Biochemist: How does a small protein grip a surface of greasy side chains and prolines, interrupted by charges? The site is on a FabA-like domain protein from Paenibacillus, and the binder has 63 residues.

Target: MLLRLGGMHDSKMIEIRERSALVNMLPHQPPFRFVDHVTDYAAGKELKASFYPEPLREVLGDQQHPPASVLIEGLAQTAVIFVQLETDPLQPHEIPLLGKVEASIDGRVDWNAVISYKVTPIRLGRSQAALHGEVWANGERAICATLYVAISGREEKGVIA

Starting binder: GITIYRYSEDNVIEVEYGDKIYEIKPDLFVVVEEGETEEEAIEKTKEILKKLIDEAIKEIEEQ

A model of the two together, with the target as the first chain:
């Protein structure tokens, strides 16, 4: 039994700090990490996360709004956390590839808003996934997307989903 | 509609600090929004990436 996230690790890991620690499953580090906290996880169904972009404004200068490129990247990073929770944590040699997104952009987000990401599965394999994603702020959906995620270097156990 | 694809710099950026080498592999999505050309969107994305790279280097050097 190799996967121990909820069972073989200290059973308190998920209980104690599950949401604040889950972003550390990303290989991305600040300033390239655009997710601050996981806020909700329902196994097999969805992951929600939050991002507060105001501190990033200092880095990006005079952009009037958080760039869509950044928000889509944060949504994709949220998807990578979800895939790991549903399958396995990334090994050191495994690289998430966030190469394809199909999206509609319905609105802008203010720098001082808390952004909510929501991802739900369309299809999940160990090394490839398709997910539905949404970016929300102030009770309104700003972005609706389909995300395609691959994990390079991950061995398939005879099945590719 | 909009066009979305991933843009990457050609090379990994290596930052030497002390006796360690740090690697930055920058990429980001290009989003070609209504009313802009692909070239404008790419240039905007490169500017964002450059600012993120500069911040990353600064953080490495300040640790």
């Amino acid at each position: 039994m190799l996967l121990r996230l909820g069972g073989m690790h200290d059973s308190k890991m998920i209980e104690i700090r599950e949401r604040s620690a889950l972003v550390n499953m990303l290989p991305h580090q600040p300033p390239f990490r655009f997710v601050d906290h996981v806020t909700d996880y329902a196994a097999g169904k969805e992951l929600k996360a939050s991002f507060y972009p105001e501190p990033l404004r200092e880095v990006l200068g005079d952009q009037q709004h958080p760039p869509a490129s950044v928000l889509i990247e944060g949504l994709a990073q949220t998807a990578v956390i979800f895939v790991q929770l549903e399958t396995d944590p990334l090994q050191p040699h495994e690289i998430p590839l966030l190469g394809k997104v199909e999206a509609s952009i319905d609105g802008r987000v203010d720098w001082n808003a808390v952004i909510s990401y929501k991802v739900t599965p369309i299809r999940l394999g160990r090394s490839q996934a398709a997910l539905h994603g949404e970016v929300w702020a102030n009770g309104e959906r700003a972005i609706c997307a389909t995300l395609y995620v691959a994990i390079s270097g991950r061995e398939e156990k005879g099945v590719i989903a | 509609g909009i066009t979305i694809y991933r843009y990457s710099e050609d090379n990994v950026i290596e930052v030497e600090y002390g006796d360690k080498i740090y690697e930055i592999k920058p990429d980001l999505f290009v989003v070609v929004e209504e009313g802009e050309t692909e070239e404008e969107a790419i240039e905007k994305t490169k500017e964002i990436l450059k600012k993120l790279i500069d911040e990353a280097i600064k953080e490495i050097e300040e640790q």

Structural biologist: It has to cover nonpolar surface without stranding polar groups. The binder's strands and loops lie against target L98, V101 and the helix bearing E73, while its helix meets target P31, F32 and L60. Every structure and binding effect here is computed, not measured.

Biochemist: What does the binder mutant K51→P + A56→G + E59→K do?

Structural biologist: Predicted affinity falls. Position 51 loses its hydrogen bond to the backbone of target L60, and G56 only grazes target P31. Proline and glycine both tend to destabilize helices, which may contribute. The starting design remains the parent.

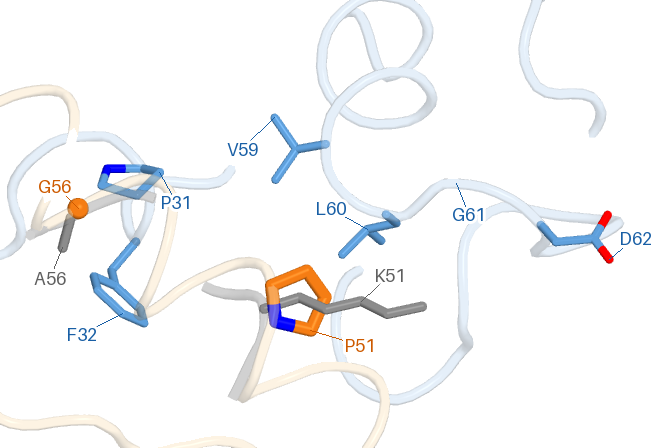
K51→P and A56→G near target P31, V59 and L60, with old side chains gray, new ones orange and the target blue. Only one of the repeated predictions is pictured each time, with dashes for its possible hydrogen bonds; the discussion ignores those that don't recur across predictions.

Biochemist: And K25→L + P26→A?

Structural biologist: This is expected to be a stronger binder. The strand lysine had no steady contact, whereas leucine packs against target P27 and H28. Alanine keeps proline's contact with target F32, and binder D27 gains a hydrogen bond to target H28. Covering those rings plausibly helps. This mutant becomes the parent.

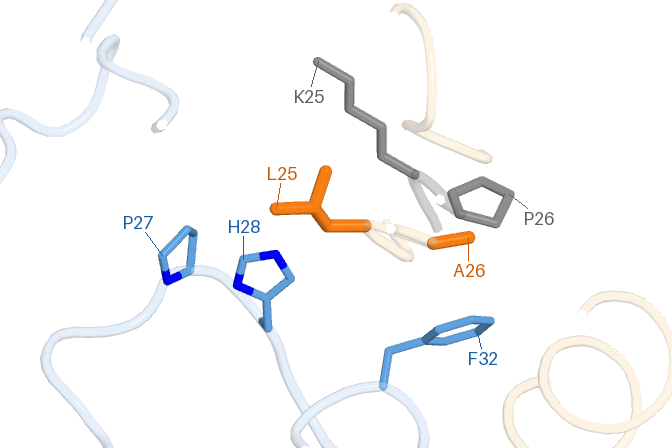
K25→L and P26→A near target P27, H28 and F32, with the old binder overlaid on the new pose.

Biochemist: E33→L + L52→I?

Structural biologist: Predicted affinity falls sharply. In the binder's loop, leucine cannot keep E33's salt bridge to target R108. On the helix, I52 retains leucine's contacts and adds target L56, so the lost charge pair is the more visible suspect.

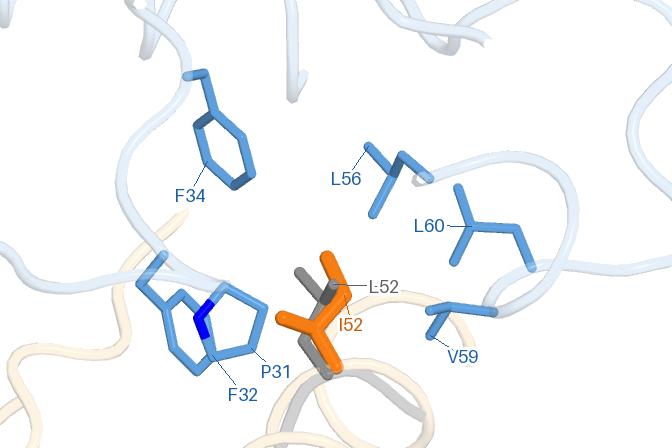
L52→I among target P31, F32, F34, L56 and L60.

Biochemist: What about F29→E + L49→V?

Structural biologist: It is a much poorer predicted binder. From its strand, F29 packs against target I72, E73, A76, L98 and V101 and makes a backbone hydrogen bond to target S69. Glutamate keeps only L98, and probably suits this greasy patch beside an acid badly. The shorter V49 also loses target F32.

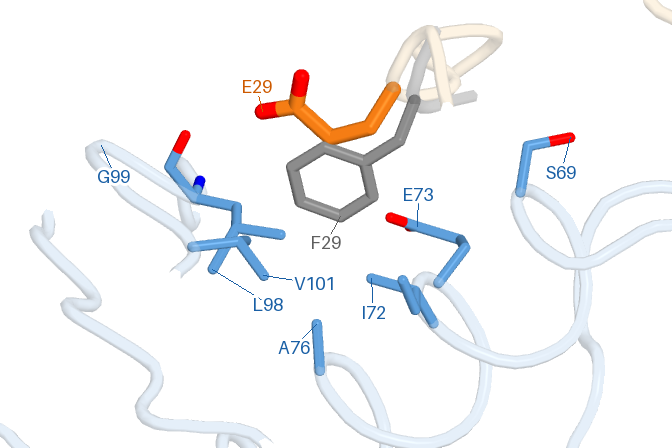
F29→E near target I72, E73, L98 and V101.

Biochemist: D10→E + G18→E + E36→M?

Structural biologist: Predicted affinity rises. These loop positions make no steady target contact before or after, and the salt bridges from binder R6 to target E73 and binder E23 to target R154 disappear. The contacts don't explain the gain. All three edits pass into the new parent.

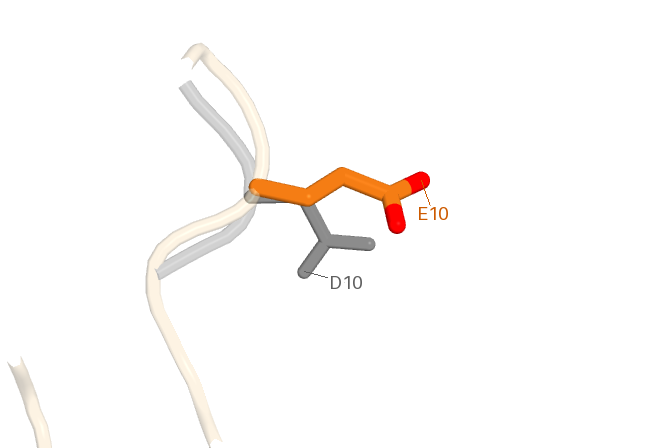
D10→E, with no target residue near enough to draw.

Biochemist: V15→I + F29→P?

Structural biologist: Expect a weaker binder. Position 15 stays off the interface. Proline, which has no backbone NH, loses the hydrogen bond to target S69 and no longer reaches target V101. Binder I2 and I4 also lose packing along that target strand.

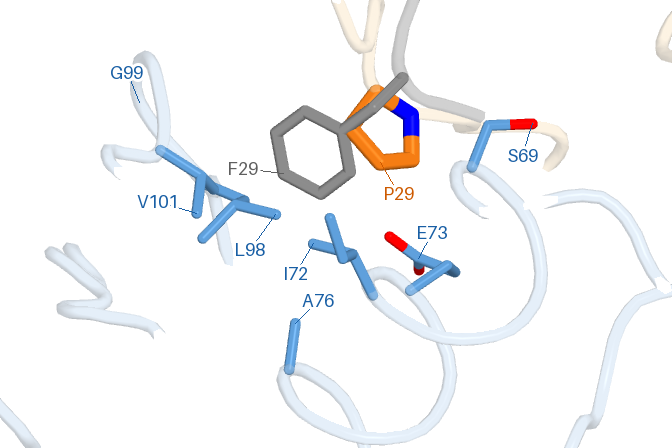
F29→P near target S69, I72, L98 and V101.

Biochemist: How does L25→K + E55→Y fare?

Structural biologist: Predicted affinity falls a long way. Lysine gives up target P27 and H28, and binder D27 loses H28 too. Tyrosine touches target P31 and V59 just as glutamate did, so its ring finds no new partner.

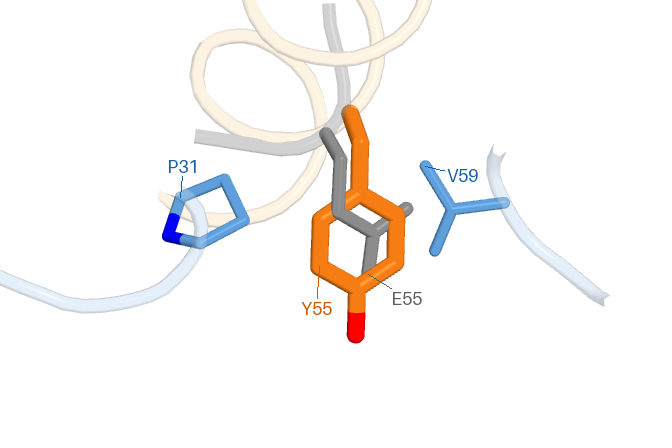
E55→Y beside target P31 and V59.

Biochemist: R6→K + E33→D keeps both charges. What happens?

Structural biologist: It is expected to be a far weaker binder. K6 still rests on target L98, but D33 loses target I105 and the salt bridge to target R108. Aspartate is one methylene shorter, so reach may matter as well as charge.

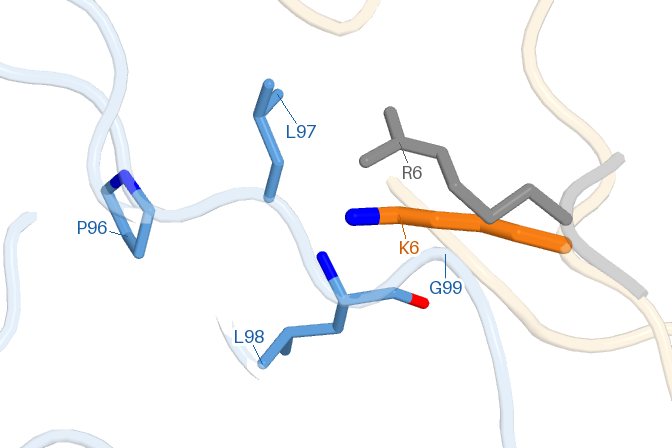
R6→K near target L97 and L98.

Biochemist: L25→I + L49→F + L52→A?

Structural biologist: Predicted affinity falls steeply, and no reliable pose emerges. In the parent, L25 covers target P27 and H28, L49 meets target F32, and L52 lies against target F32, F34 and L60. Alanine might leave a hollow and phenylalanine might crowd its neighbors, but that is conjecture.

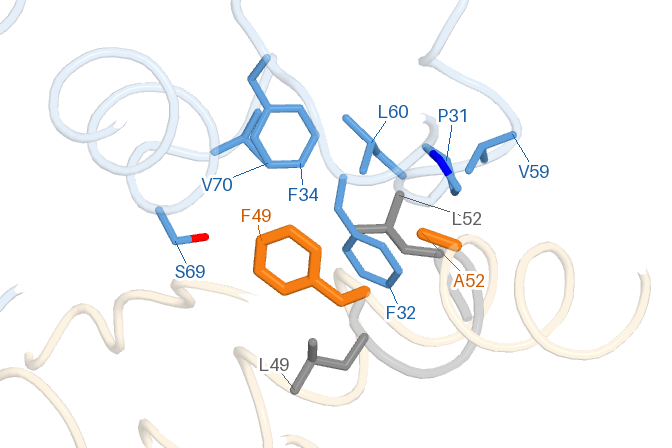
L52→A and L49→F near target F32, F34 and L60.

Biochemist: L25→K + A26→P restores the original pair. With what result?

Structural biologist: A poorer predicted binder. Either residue at 26 touches target F32, but lysine again abandons target P27 and H28, and binder D27's hydrogen bond goes. Binder R6 regains its salt bridge to target E73, apparently without compensating. This supports L25 and A26 as a pair.

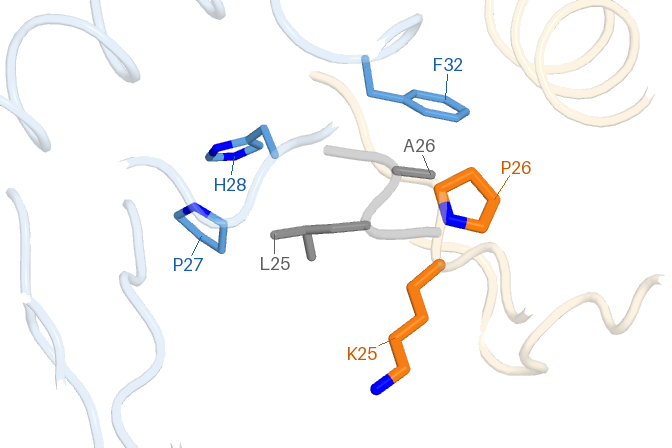
L25→K and A26→P near target P27, H28 and F32.

Biochemist: S8→N + V12→I + F29→P?

Structural biologist: Predicted affinity falls greatly, with the pose too uncertain to assign contacts. Only F29 of these has steady target contacts in the parent. Losing its ring and backbone NH is a plausible cause, though the earlier proline mutant suffered less, so the accompanying edits may matter.

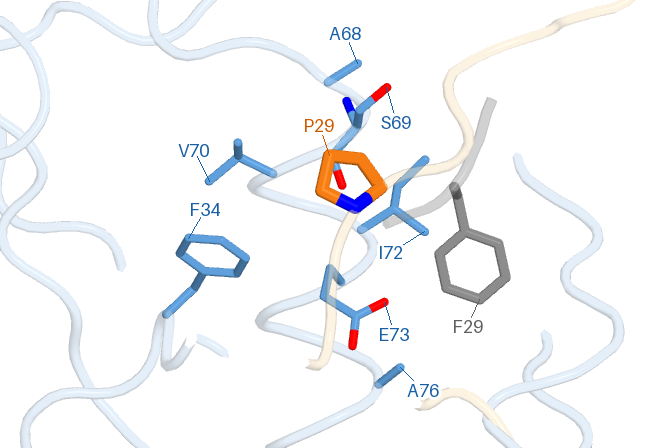
F29→P near target S69, I72 and E73, with the mutant overlaid on the parent's pose.

Biochemist: R6→K + L25→Y + F29→A?

Structural biologist: This one is expected to be a weaker binder. Y25 keeps target P27 and H28 and adds a hydrogen bond to target R154. A29 makes backbone hydrogen bonds to target S69 and E73 but cannot reach target L98 or V101, and K6 leaves L98 too. The new polar contacts seem not to repay the lost packing.

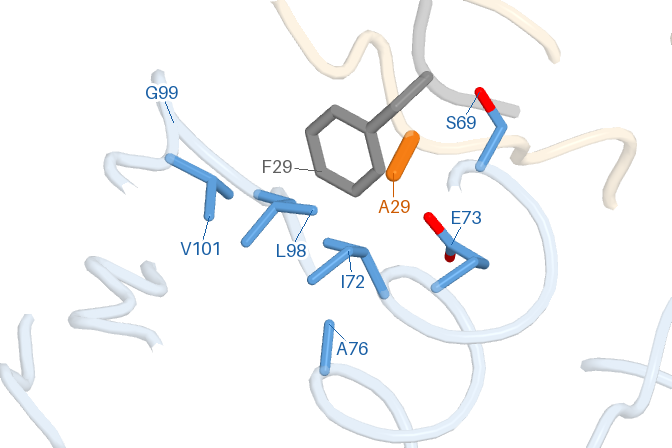
F29→A near target S69, I72, E73, L98 and V101.

Biochemist: What of R6→L + K44→R?

Structural biologist: It is a far poorer predicted binder. L6 still packs against target L98, and helix position 44 only brushes target Q63 either way. Binder I2, E33 and L52 lose some packing, but the edited residues' contacts don't explain so large a drop.

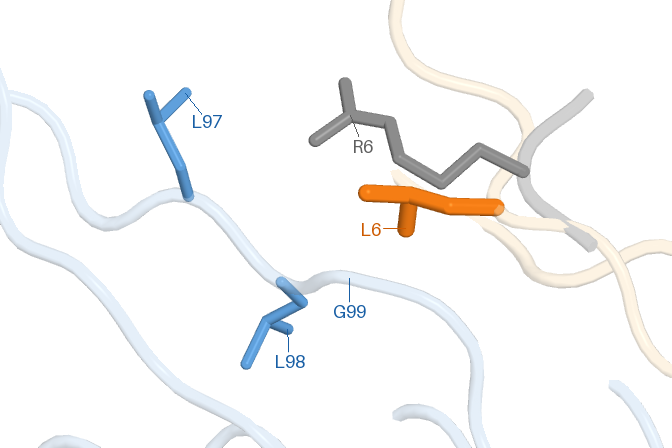
R6→L near target L97 and L98.

Biochemist: R6→K + F29→L + K51→L?

Structural biologist: Predicted affinity falls. L29 holds target I72 and L98 but loses V101, E73 and the hydrogen bond to S69, suggesting that it fills the space less well than a ring. L51 packs against target L60 but cannot donate lysine's hydrogen bond, and K6 only skims target L97 and L98.

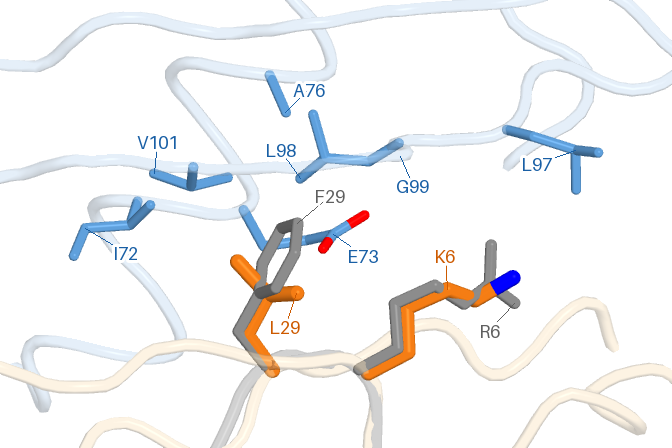
F29→L and R6→K near target I72, L98 and V101.

Biochemist: R6→M + E55→K?

Structural biologist: A much weaker binder is expected. M6 adds target L97 to L98, and K55 keeps target P31 and V59 despite the reversed charge. Binder I2 loses target A103 and binder E33 loses target I105, perhaps reflecting a shifted fit, but the cause is unclear.

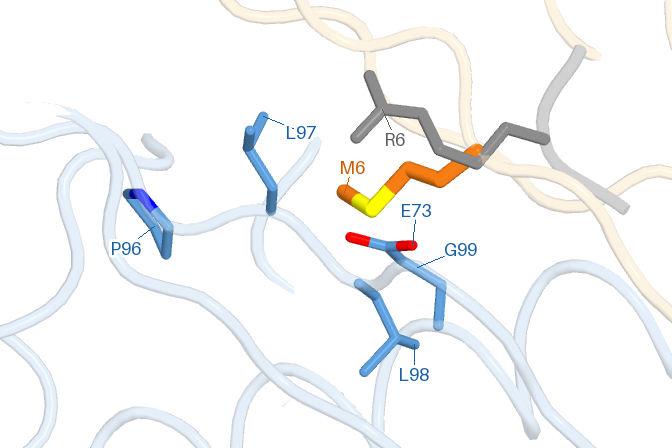
R6→M near target E73, L97 and L98.

Biochemist: L25→Y + I48→V + L52→I?

Structural biologist: Predicted affinity falls substantially. Y25 and V48 keep their predecessors' partners, and I52 adds target P31 and L56, yet binder D27 loses target H28. Both I52 mutants fare badly, so branching near the backbone may suit this helix position poorly, although neither isolates that edit.

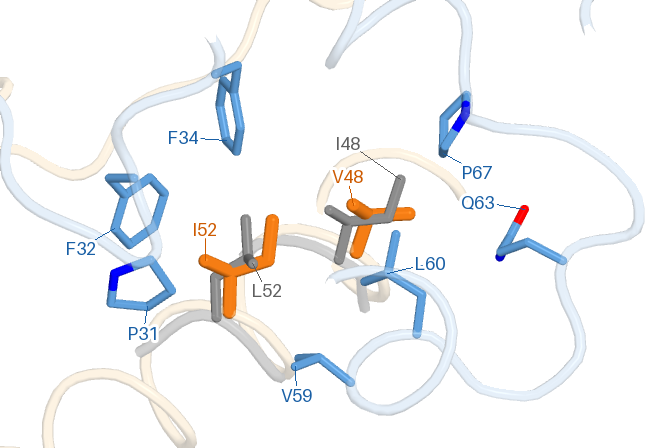
L52→I and I48→V near target F32, F34, L60 and P67.

Biochemist: Which design comes out best overall?

Structural biologist: The one carrying K25→L + P26→A and D10→E + G18→E + E36→M. It is a better predicted binder than the start, with a confidently modelled interface.

Final binder: GITIYRYSEENVIEVEYEDKIYEILADLFVVVEEGMTEEEAIEKTKEILKKLIDEAIKEIEEQ

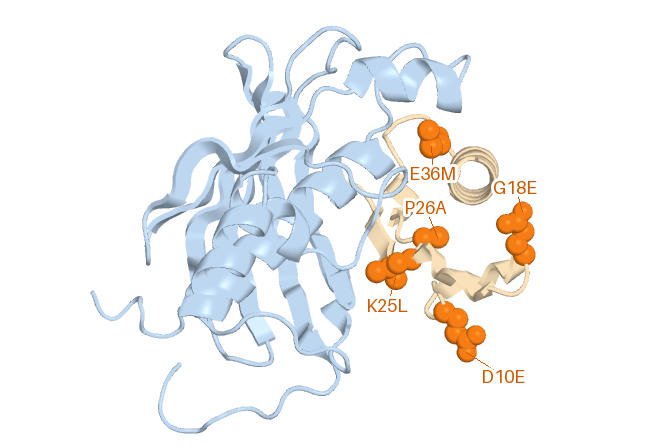
The final complex, with the target pale blue, the binder pale orange and side chains changed from the start as orange spheres.

Biochemist: So what does this target want from a binder?

Structural biologist: The predictions favor broad nonpolar packing edged by well-placed polar groups. Binder F29 supplies a ring spanning target I72, L98 and V101, with a backbone hydrogen bond to S69. Leucine at 25, paired with alanine at 26, covers target P27, H28 and F32. On the binder's helix, I48, L49 and L52 cover target F32, F34, L60 and P67, while binder I2 and I4 lie along target V101, A103 and I105.

Around that core, the predictions favor a full-length glutamate at 33 for target R108, lysine at 51 for the backbone of target L60, and arginine at 6 over target L98. They disfavor charged or smaller residues at 29, lysine at 25, isoleucine or alanine at 52, and proline or glycine within the helix. Since every mutant combines edits, each single-position preference remains an inference.